# An antibody Fv against a Dickeya DUF3861 protein

The binder covers a largely helical face of a DUF3861 family protein from Dickeya, together with adjoining loops. Part of this surface mixes histidine and glutamate with nonpolar side chains, and next to it lies a patch of arginine and lysine. The binder is an antibody Fv, with its heavy and light chains each numbered sequentially along the sequence shown. All structures and effects on binding are computed, and none has been tested by experiment.

Target, possibly one domain of the protein: MPYHYRITLENLTDNRDDKPQNRSLTFDATNHDDILEIIEKVRSKGILPDSDVAAFCTGLKLFGEVMMVHRKEALFRDLIPAFRDFMLRLKRGETA

Starting binder: VH: EVQLQQSGTVLARPGASVKMSCEASGYTFSFPIIHWVKQRPGQGLEWIGAIIHVHSITSYIQKFKGKAKLTAVTSTTSVYMELSSLTNEDSAVYYCTLETDDTPLRYWGQGTLVTVSA VL: EIVLTQSPVTLSVTPGDSVSLSCRASRDIKKHLHWFQQTSHESPRLLIKYATTLESGIPSRFSGSGSGTDFTLSINSVETEDFGMYFCQQDYDEPDTFGGGTKLEIK

This is the structural model for those sequences.
């Protein structure tokens, strides 16, 4: 069953006193995985600092989904075997 | 274990449509892509198209554009193929098969026999 | 679309013989060539993936070689259960395509 996410990217560095220019982008993304559950699993394995886990997992799953949809494109085709190996190693959690 | 169960034999008349199913189970892979393959009696394998189940994104070989329609129900593991405007040339066994992230078409359904006769 | 040409169309052998089956691609497909076996009334069975990698559970008398446009499936000492059809398939570019098949039959 697919999972549907709404993601907002807000640029916090553009906060000015007299001209608040907080650029943001909101978009919807479909993923085959429960990304929130993956974040908790990766956090519990201790392979990354806690402050990095959410960004790592979110980026990884969003990138991976797009890559797989376009798996036959030259840009992605040869990356997929390495990406798969990385994902298997991550699931094992053995590197910490 | 991974299993692909296909719907049963279809007897149809020329000009009709048929819709057949493929249900996947027992896999731990997170990104199923279901391919469909035609085989006429005593002949080779012919790729029809594929569907990325989660996104319902389809691709077809040119010969089958407009002939075959692939759909998926995202709340289940089922995918479907509908063949329209049937002729005798559509009489064949139709296989569904699963692409995984590291391998081509490792898992195959048992096939659905379609017989078109007047 | 990429055309795969298999030869010979039919190969008649006695059990114990060693054989080679050819698949030629119309364009460079690197190692994205897979081999399948189909015996009567059964679904195809994956033998070799990515030109050279033996699929788990497949007897070691089967081997694959080649890259680019020329690929070979070899069977060392054919056994009676090996008779049937053999297909090559490429998934380098869409649409995926199959070769026309080689029939391996008892002489």

Each mutant is built on and compared with the template, the best design so far, which is initially the starting binder.

## Contacts around target Arg71 and Glu65

The first mutant changes heavy isoleucine 33 to glutamine and heavy glutamate 99 to tyrosine. Both original residues lie against target Arg71, and Glu99 forms a salt bridge with it. The pair is predicted to be strongly affinity-reducing, and no reliable binding pose emerges. Losing the charge pair, the nonpolar contact beside it, or both could be responsible.

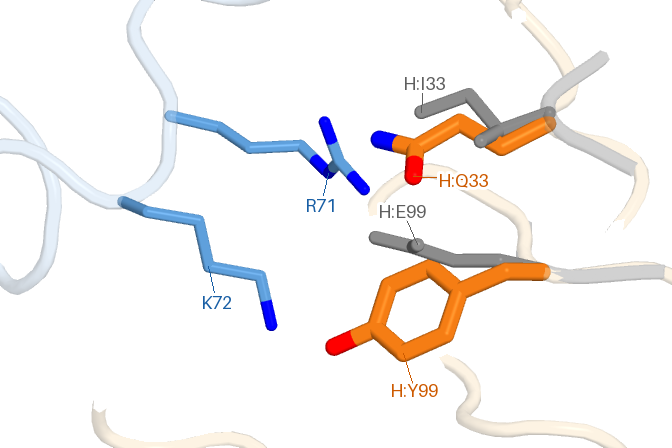
Heavy glutamate 99 to tyrosine and isoleucine 33 to glutamine, overlaid on the template pose near target Arg71 and Lys72, with old side chains gray, new ones orange and target residues blue. Each close-up shows one of several predicted models, with close polar atoms joined by dashes; the discussion ignores those that don't recur across predictions.

Heavy histidine 55 to alanine alters a CDR-H2 residue that touches target Thr30, Glu65 and Val69 and hydrogen bonds to Glu65. Swapping in alanine is expected to leave a much weaker binder. The complex cannot be placed with confidence, probably because a methyl group supplies neither the ring's bulk nor its hydrogen bond.

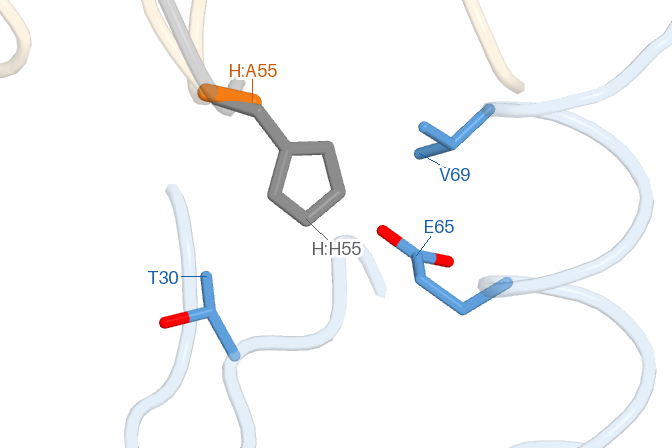
Heavy histidine 55 to alanine, superposed on the template pose with target Thr30, Glu65 and Val69.

Heavy isoleucine 33 to lysine, at the Arg71 contact, comes with light tyrosine 92 to arginine. Tyr92 rests on target Arg77 and hydrogen bonds to it through the backbone. For this mutant, the computed strength of binding shrinks sharply, and the pose is uncertain. Each change brings a positive charge toward a target arginine, so repulsion is plausible at either site.

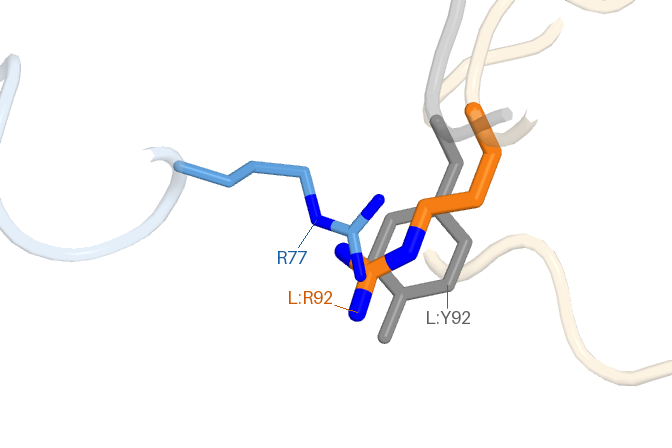
Light tyrosine 92 to arginine, with target Arg77.

Heavy isoleucine 52 to glycine is paired with light glutamate 94 to proline. Ile52 only grazes target Val69 and Arg71, while Glu94 lies against target Lys72. The combination is modeled as strongly affinity-reducing and has no dependable pose. Glycine may loosen CDR-H2, and proline removes an acid from a basic neighborhood while constraining CDR-L3.

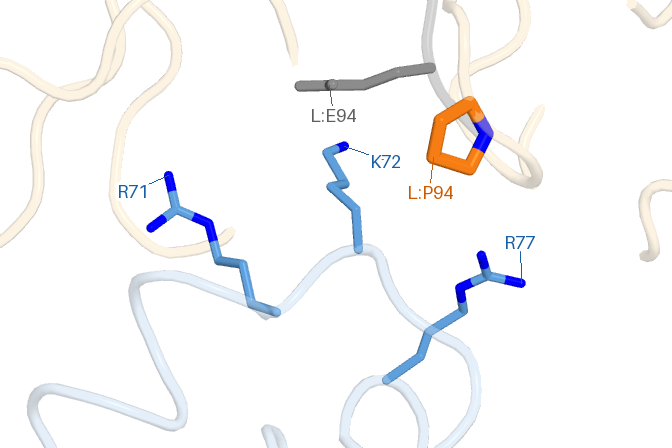
Light glutamate 94 to proline, beside target Arg71, Lys72 and Arg77.

## CDR-H1 and the neighboring loops

Heavy phenylalanine 31 to leucine accompanies light aspartate 93 to asparagine. Phe31 sits against target His32, Glu65 and Met68, and Asp93 forms a salt bridge with target Arg77. These swaps are predicted to leave a far weaker binder, with no settled arrangement of the complex. Though conservative, they remove a flat ring and a charge, and their effects cannot be separated.

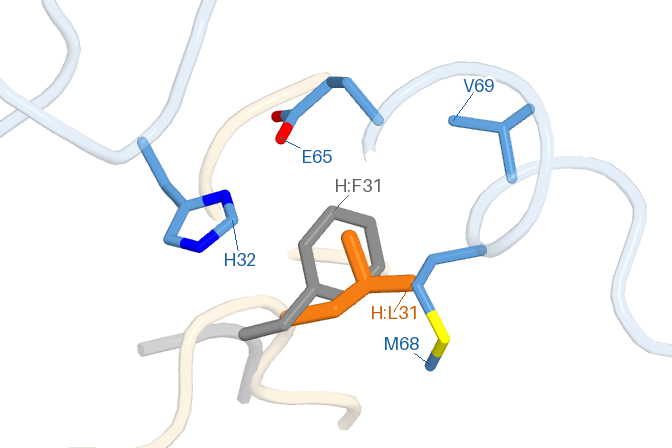
Heavy phenylalanine 31 to leucine, overlaid on the template pose with target His32, Glu65, Met68 and Val69.

Heavy phenylalanine 31 to serine tests the contact with target His32, Glu65 and Met68 alone. The predicted strength of binding falls steeply, and the pose is again unreliable. This position therefore matters in its own right, presumably because serine is too small to cover the surface beneath the ring.

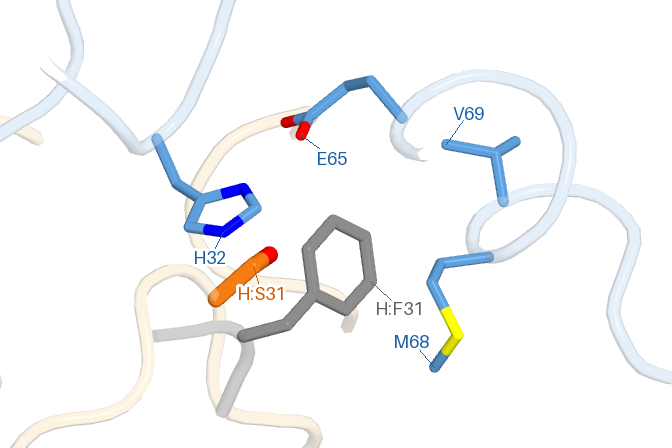
Heavy phenylalanine 31 to serine, set on the template pose with target His32, Glu65, Met68 and Val69.

Heavy serine 30 to tyrosine is combined with heavy isoleucine 52 to arginine. Ser30 touches target His32 and makes a backbone hydrogen bond to it, and Ile52 lies at the edge of target Val69 and Arg71. The computed effect is a large loss of affinity, without a trustworthy pose. Tyrosine may crowd the target loop, or the new arginine may be repelled by Arg71.

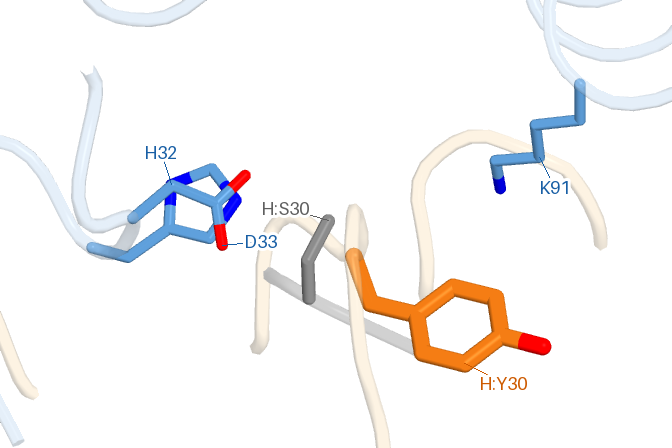
Heavy serine 30 to tyrosine, near target His32, Asp33 and Lys91.

Heavy isoleucine 33 to glutamate puts an acid in place of the nonpolar contact with target Arg71. Swapping it in is expected to weaken the binder greatly, and no convincing pose results. An opposite charge near an arginine is evidently not enough. Isoleucine may support both Arg71 and the surrounding antibody loops, which would also fit the glutamine and lysine mutants.

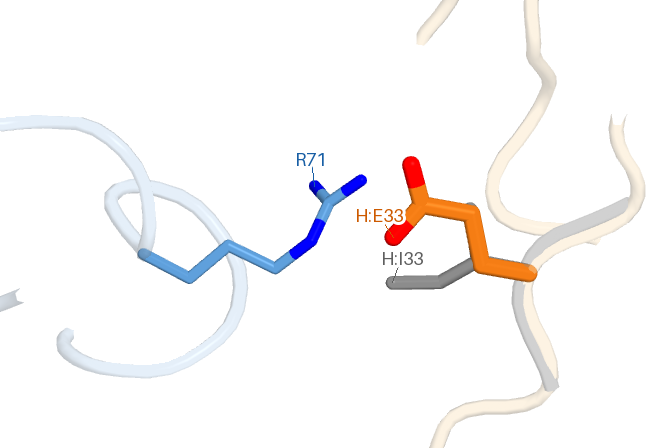
Heavy isoleucine 33 to glutamate, superposed on the template pose with target Arg71.

## The Glu65 surface and the basic patch

Heavy histidine 55 to methionine places a flexible, similarly sized side chain at the contact with target Thr30, Glu65 and Val69. Modeled binding strength drops sharply, and the binder's placement is uncertain. Together with the alanine result, this suggests that the site needs the ring's shape or its hydrogen bond to Glu65, beyond mere bulk.

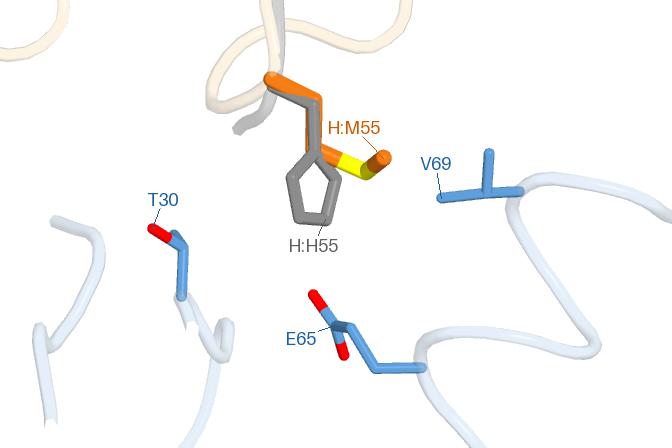
Heavy histidine 55 to methionine, overlaid on the template pose with target Thr30, Glu65 and Val69.

Heavy glutamate 99 to serine and light glutamate 94 to lysine alter the partners of target Arg71 and Lys72, respectively. The pair is predicted to be affinity-reducing and yields no reliable pose. Removing one acid and reversing the charge of the other probably suits this basic patch poorly.

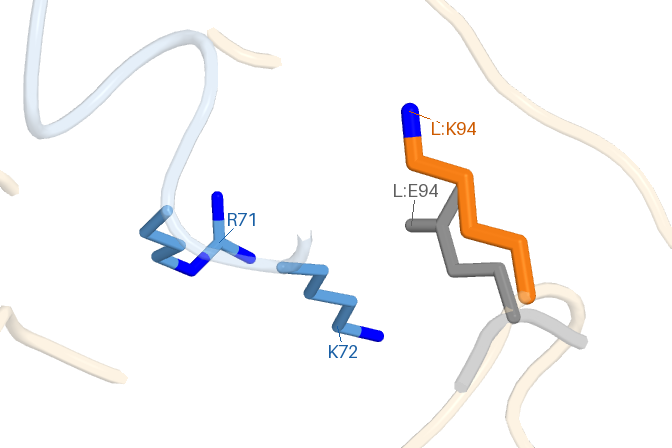
Light glutamate 94 to lysine, with target Arg71 and Lys72.

Heavy isoleucine 52 to proline is a single change at the residue that brushes target Val69 and Arg71. Proline is expected to leave a weaker binder, and the pose is unresolved. Such marginal contacts do not explain the loss. Ile52 may instead help shape the loop carrying heavy His55, a role that glycine and arginine could also disturb.

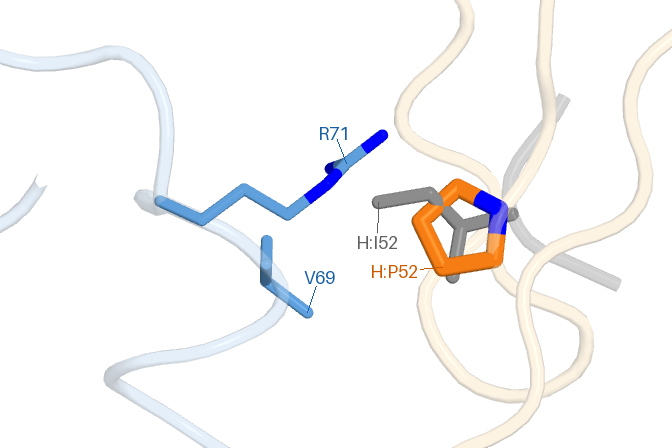
Heavy isoleucine 52 to proline, beside target Val69 and Arg71.

Heavy phenylalanine 31 to lysine comes with light aspartate 93 to tyrosine, altering the ring on target His32, Glu65 and Met68 and the salt bridge to target Arg77. The computed strength of binding shrinks greatly, with no credible pose. Lysine could in principle pair with Glu65, but may be a poor substitute for a flat ring. The change at light 93 may also contribute.

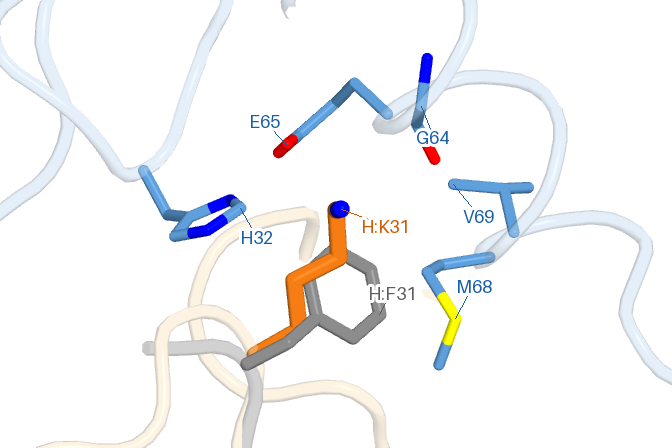
Heavy phenylalanine 31 to lysine, set on the template pose with target His32, Gly64, Glu65, Met68 and Val69.

## The surface from target Lys72 to Arg84

Heavy threonine 103 to serine is paired with light histidine 32 to phenylalanine. Thr103 has no persistent target contact, and light His32 just reaches target Arg77 and Asp78. The pair is predicted to be strongly affinity-enhancing and becomes the template. Light Phe32 lies against target Arg77 and Pro81, while heavy Ser103 grazes target Arg84. Elsewhere, heavy Phe29 gains contact with target Asp33 and Glu37 and a backbone hydrogen bond to target Lys91. A nonpolar ring plausibly suits proline and the arginine's hydrocarbon stem, but neither change is tested alone.

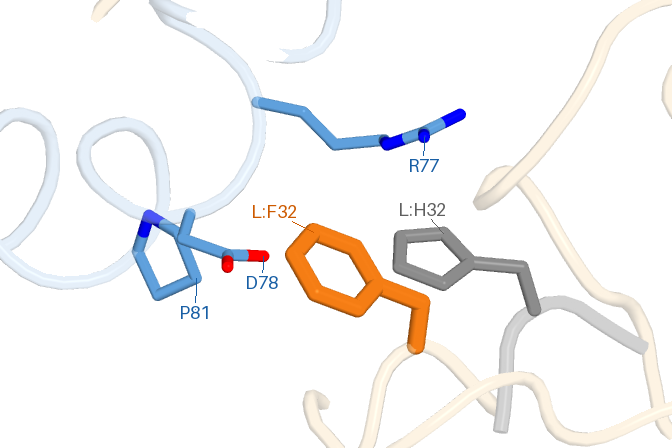
Light histidine 32 to phenylalanine, with target Arg77, Asp78 and Pro81.

The next mutant changes heavy phenylalanine 31 to histidine and light tyrosine 92 to glycine. In this template, Phe31 covers target His32, Glu65, Met68 and Val69, with a backbone hydrogen bond to His32, and Tyr92 still rests on target Arg77. These swaps are expected to leave an about equally good binder, so the template stays. Heavy His31 keeps most of the packing and hydrogen bonds to target His32 and Glu65, while light Gly92 retains the backbone bond to Arg77. Heavy Asp101 gains a salt bridge to target Lys61, but light Asp93 loses its bridge, heavy Phe29 leaves target Asp33 and Glu37, and light Lys30 nears the like-charged Arg77. A similar ring at 31 and the preserved backbone bond at 92 may suffice, although gains and losses could be canceling.

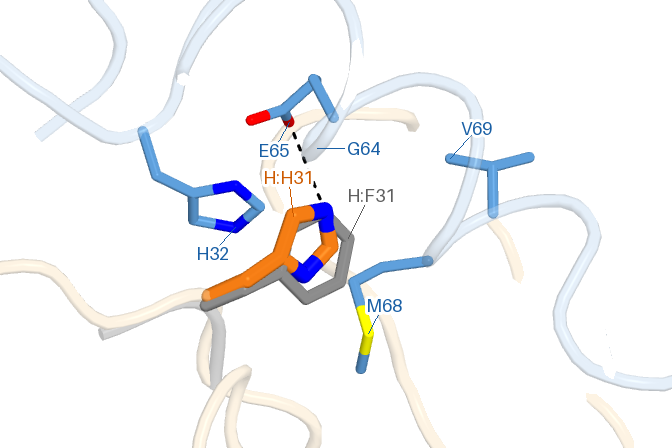
Heavy phenylalanine 31 to histidine, among target His32, Gly64, Glu65, Met68 and Val69.

Light aspartate 91 to glutamate lengthens a residue whose backbone hydrogen bonds to target Lys72. The predicted strength of binding grows, and the change is carried into the template. Glu91 keeps that bond and adds a salt bridge to target Arg84, probably because the extra methylene brings its charge within reach. Light Glu94 also gains a bridge to target Arg71. The bridge from light Asp93 to target Arg77 disappears, suggesting that it is dispensable here.

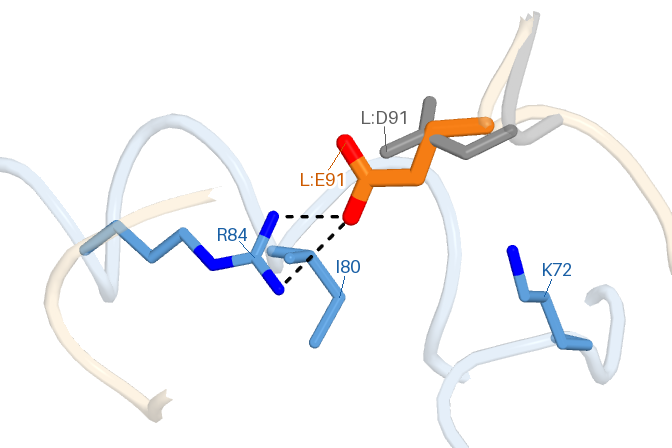
Light aspartate 91 to glutamate, with target Lys72, Ile80 and Arg84.

## Contacts around target Pro81 and Lys91

Light lysine 31 to asparagine shortens a CDR-L1 residue that touches target Pro81. The change is modeled as roughly affinity-neutral and is not kept. Asn31 makes no lasting target contact and light Glu94 loses its bridge to target Arg71, while light Lys30 comes to rest against target Asp78. The lysine's contact with Pro81 seems minor or easily offset.

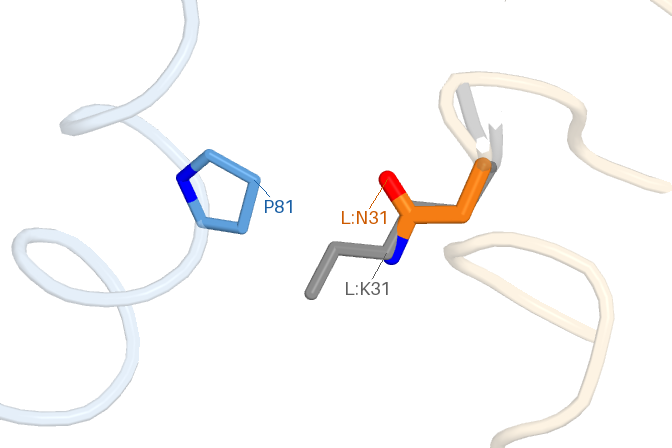
Light lysine 31 to asparagine, beside target Pro81.

Heavy phenylalanine 29 to tryptophan accompanies heavy aspartate 102 to tryptophan. Phe29 now touches target Asp33, Glu37, Ile38 and Lys41, with a backbone hydrogen bond to target Lys91. Asp102, which began beside target Arg84, now lies on target Met87, Leu88 and Lys91 and forms a salt bridge with the lysine. Swapping in both tryptophans is predicted to give a stronger binder, which becomes the template. Trp29 packs against Asp33, Ile38 and Lys41, and its backbone now bonds to Asp33. Trp102 covers the same residues as the aspartate without the salt bridge, and heavy Ser30 loses a hydrogen bond to Lys91. Larger rings may bury these partly nonpolar surfaces well enough to outweigh the lost polar contacts, though the credit cannot be divided.

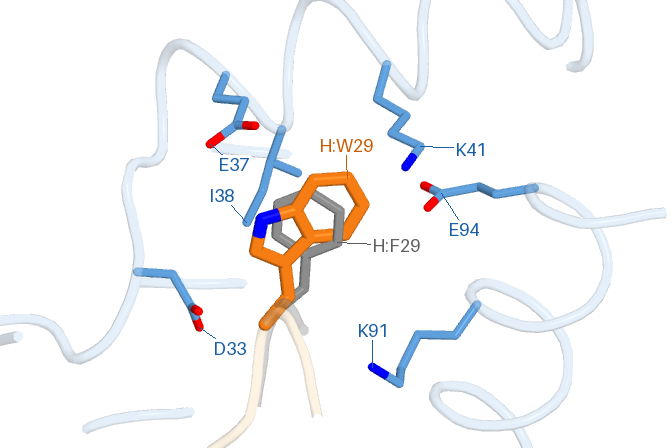
Heavy phenylalanine 29 to tryptophan, with target Asp33, Glu37, Ile38, Lys41, Lys91 and Glu94.

Heavy phenylalanine 31 to tyrosine comes with light tyrosine 50 to leucine. Phe31 covers target His32, Glu65, Met68 and Val69, while Tyr50 touches target Pro81 and hydrogen bonds to target Arg84. Computed binding strength falls sharply, and the template is retained. Heavy Tyr31 reaches target Gly64 and hydrogen bonds to target Lys61 but leaves Val69. Light Leu50 keeps Pro81 and loses the bond to Arg84. That lost bond, a shifted ring at 31, or both may account for the decline.

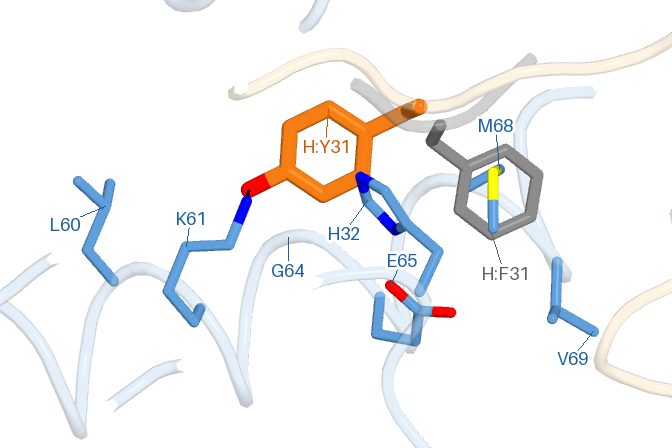
Heavy phenylalanine 31 to tyrosine, among target His32, Leu60, Lys61, Gly64, Glu65, Met68 and Val69.

## The resulting interface

The best design overall carries heavy Trp29, Trp102 and Ser103 with light Phe32 and Glu91. It is predicted to bind far better than the starting binder, and its interface is modeled with confidence.

Final binder: VH: EVQLQQSGTVLARPGASVKMSCEASGYTWSFPIIHWVKQRPGQGLEWIGAIIHVHSITSYIQKFKGKAKLTAVTSTTSVYMELSSLTNEDSAVYYCTLETDWSPLRYWGQGTLVTVSA VL: EIVLTQSPVTLSVTPGDSVSLSCRASRDIKKFLHWFQQTSHESPRLLIKYATTLESGIPSRFSGSGSGTDFTLSINSVETEDFGMYFCQQEYDEPDTFGGGTKLEIK

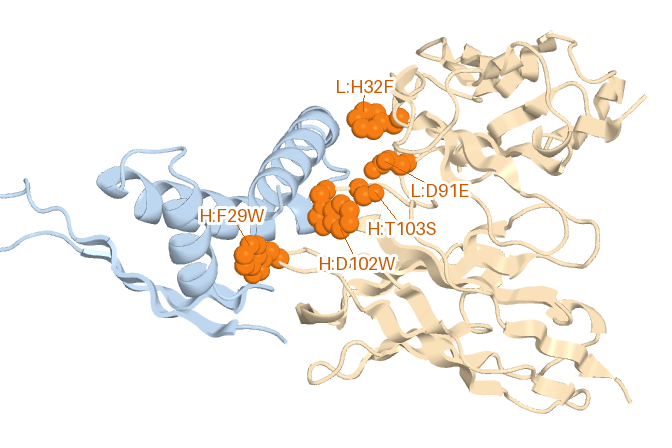
The final complex, with the target pale blue, the binder pale orange and side chains that differ from the start as orange spheres.

The predictions favor rings on the target's nonpolar and mixed surfaces. Heavy 31 suits phenylalanine over target His32, Glu65, Met68 and Val69, with histidine tolerated in one pairing, and heavy 55 favors histidine bonded to target Glu65. With support only from paired changes, they also favor heavy Trp29 by target Ile38 and Lys41, heavy Trp102 on target Met87 and Leu88, and light Phe32 and Tyr50 around target Pro81.

The target's basic residues favor acids that can reach them. Light Glu91 pairs with Arg84, the one gain traced to a single change. Heavy Glu99 meets Arg71 and Arg84, light Glu94 meets Arg71, light Asp96 meets Lys72, and heavy Asp101 meets Lys61. Heavy 33 and 52 are best left as isoleucine, whereas light 31 and 92 appear more forgiving.

The predictions argue against serine at heavy 31, alanine or methionine at heavy 55, proline at heavy 52, and glutamate at heavy 33 despite the adjacent arginine. Less directly, they disfavor removing heavy Glu99 or adding positive charge opposite target Arg71, Lys72 and Arg77.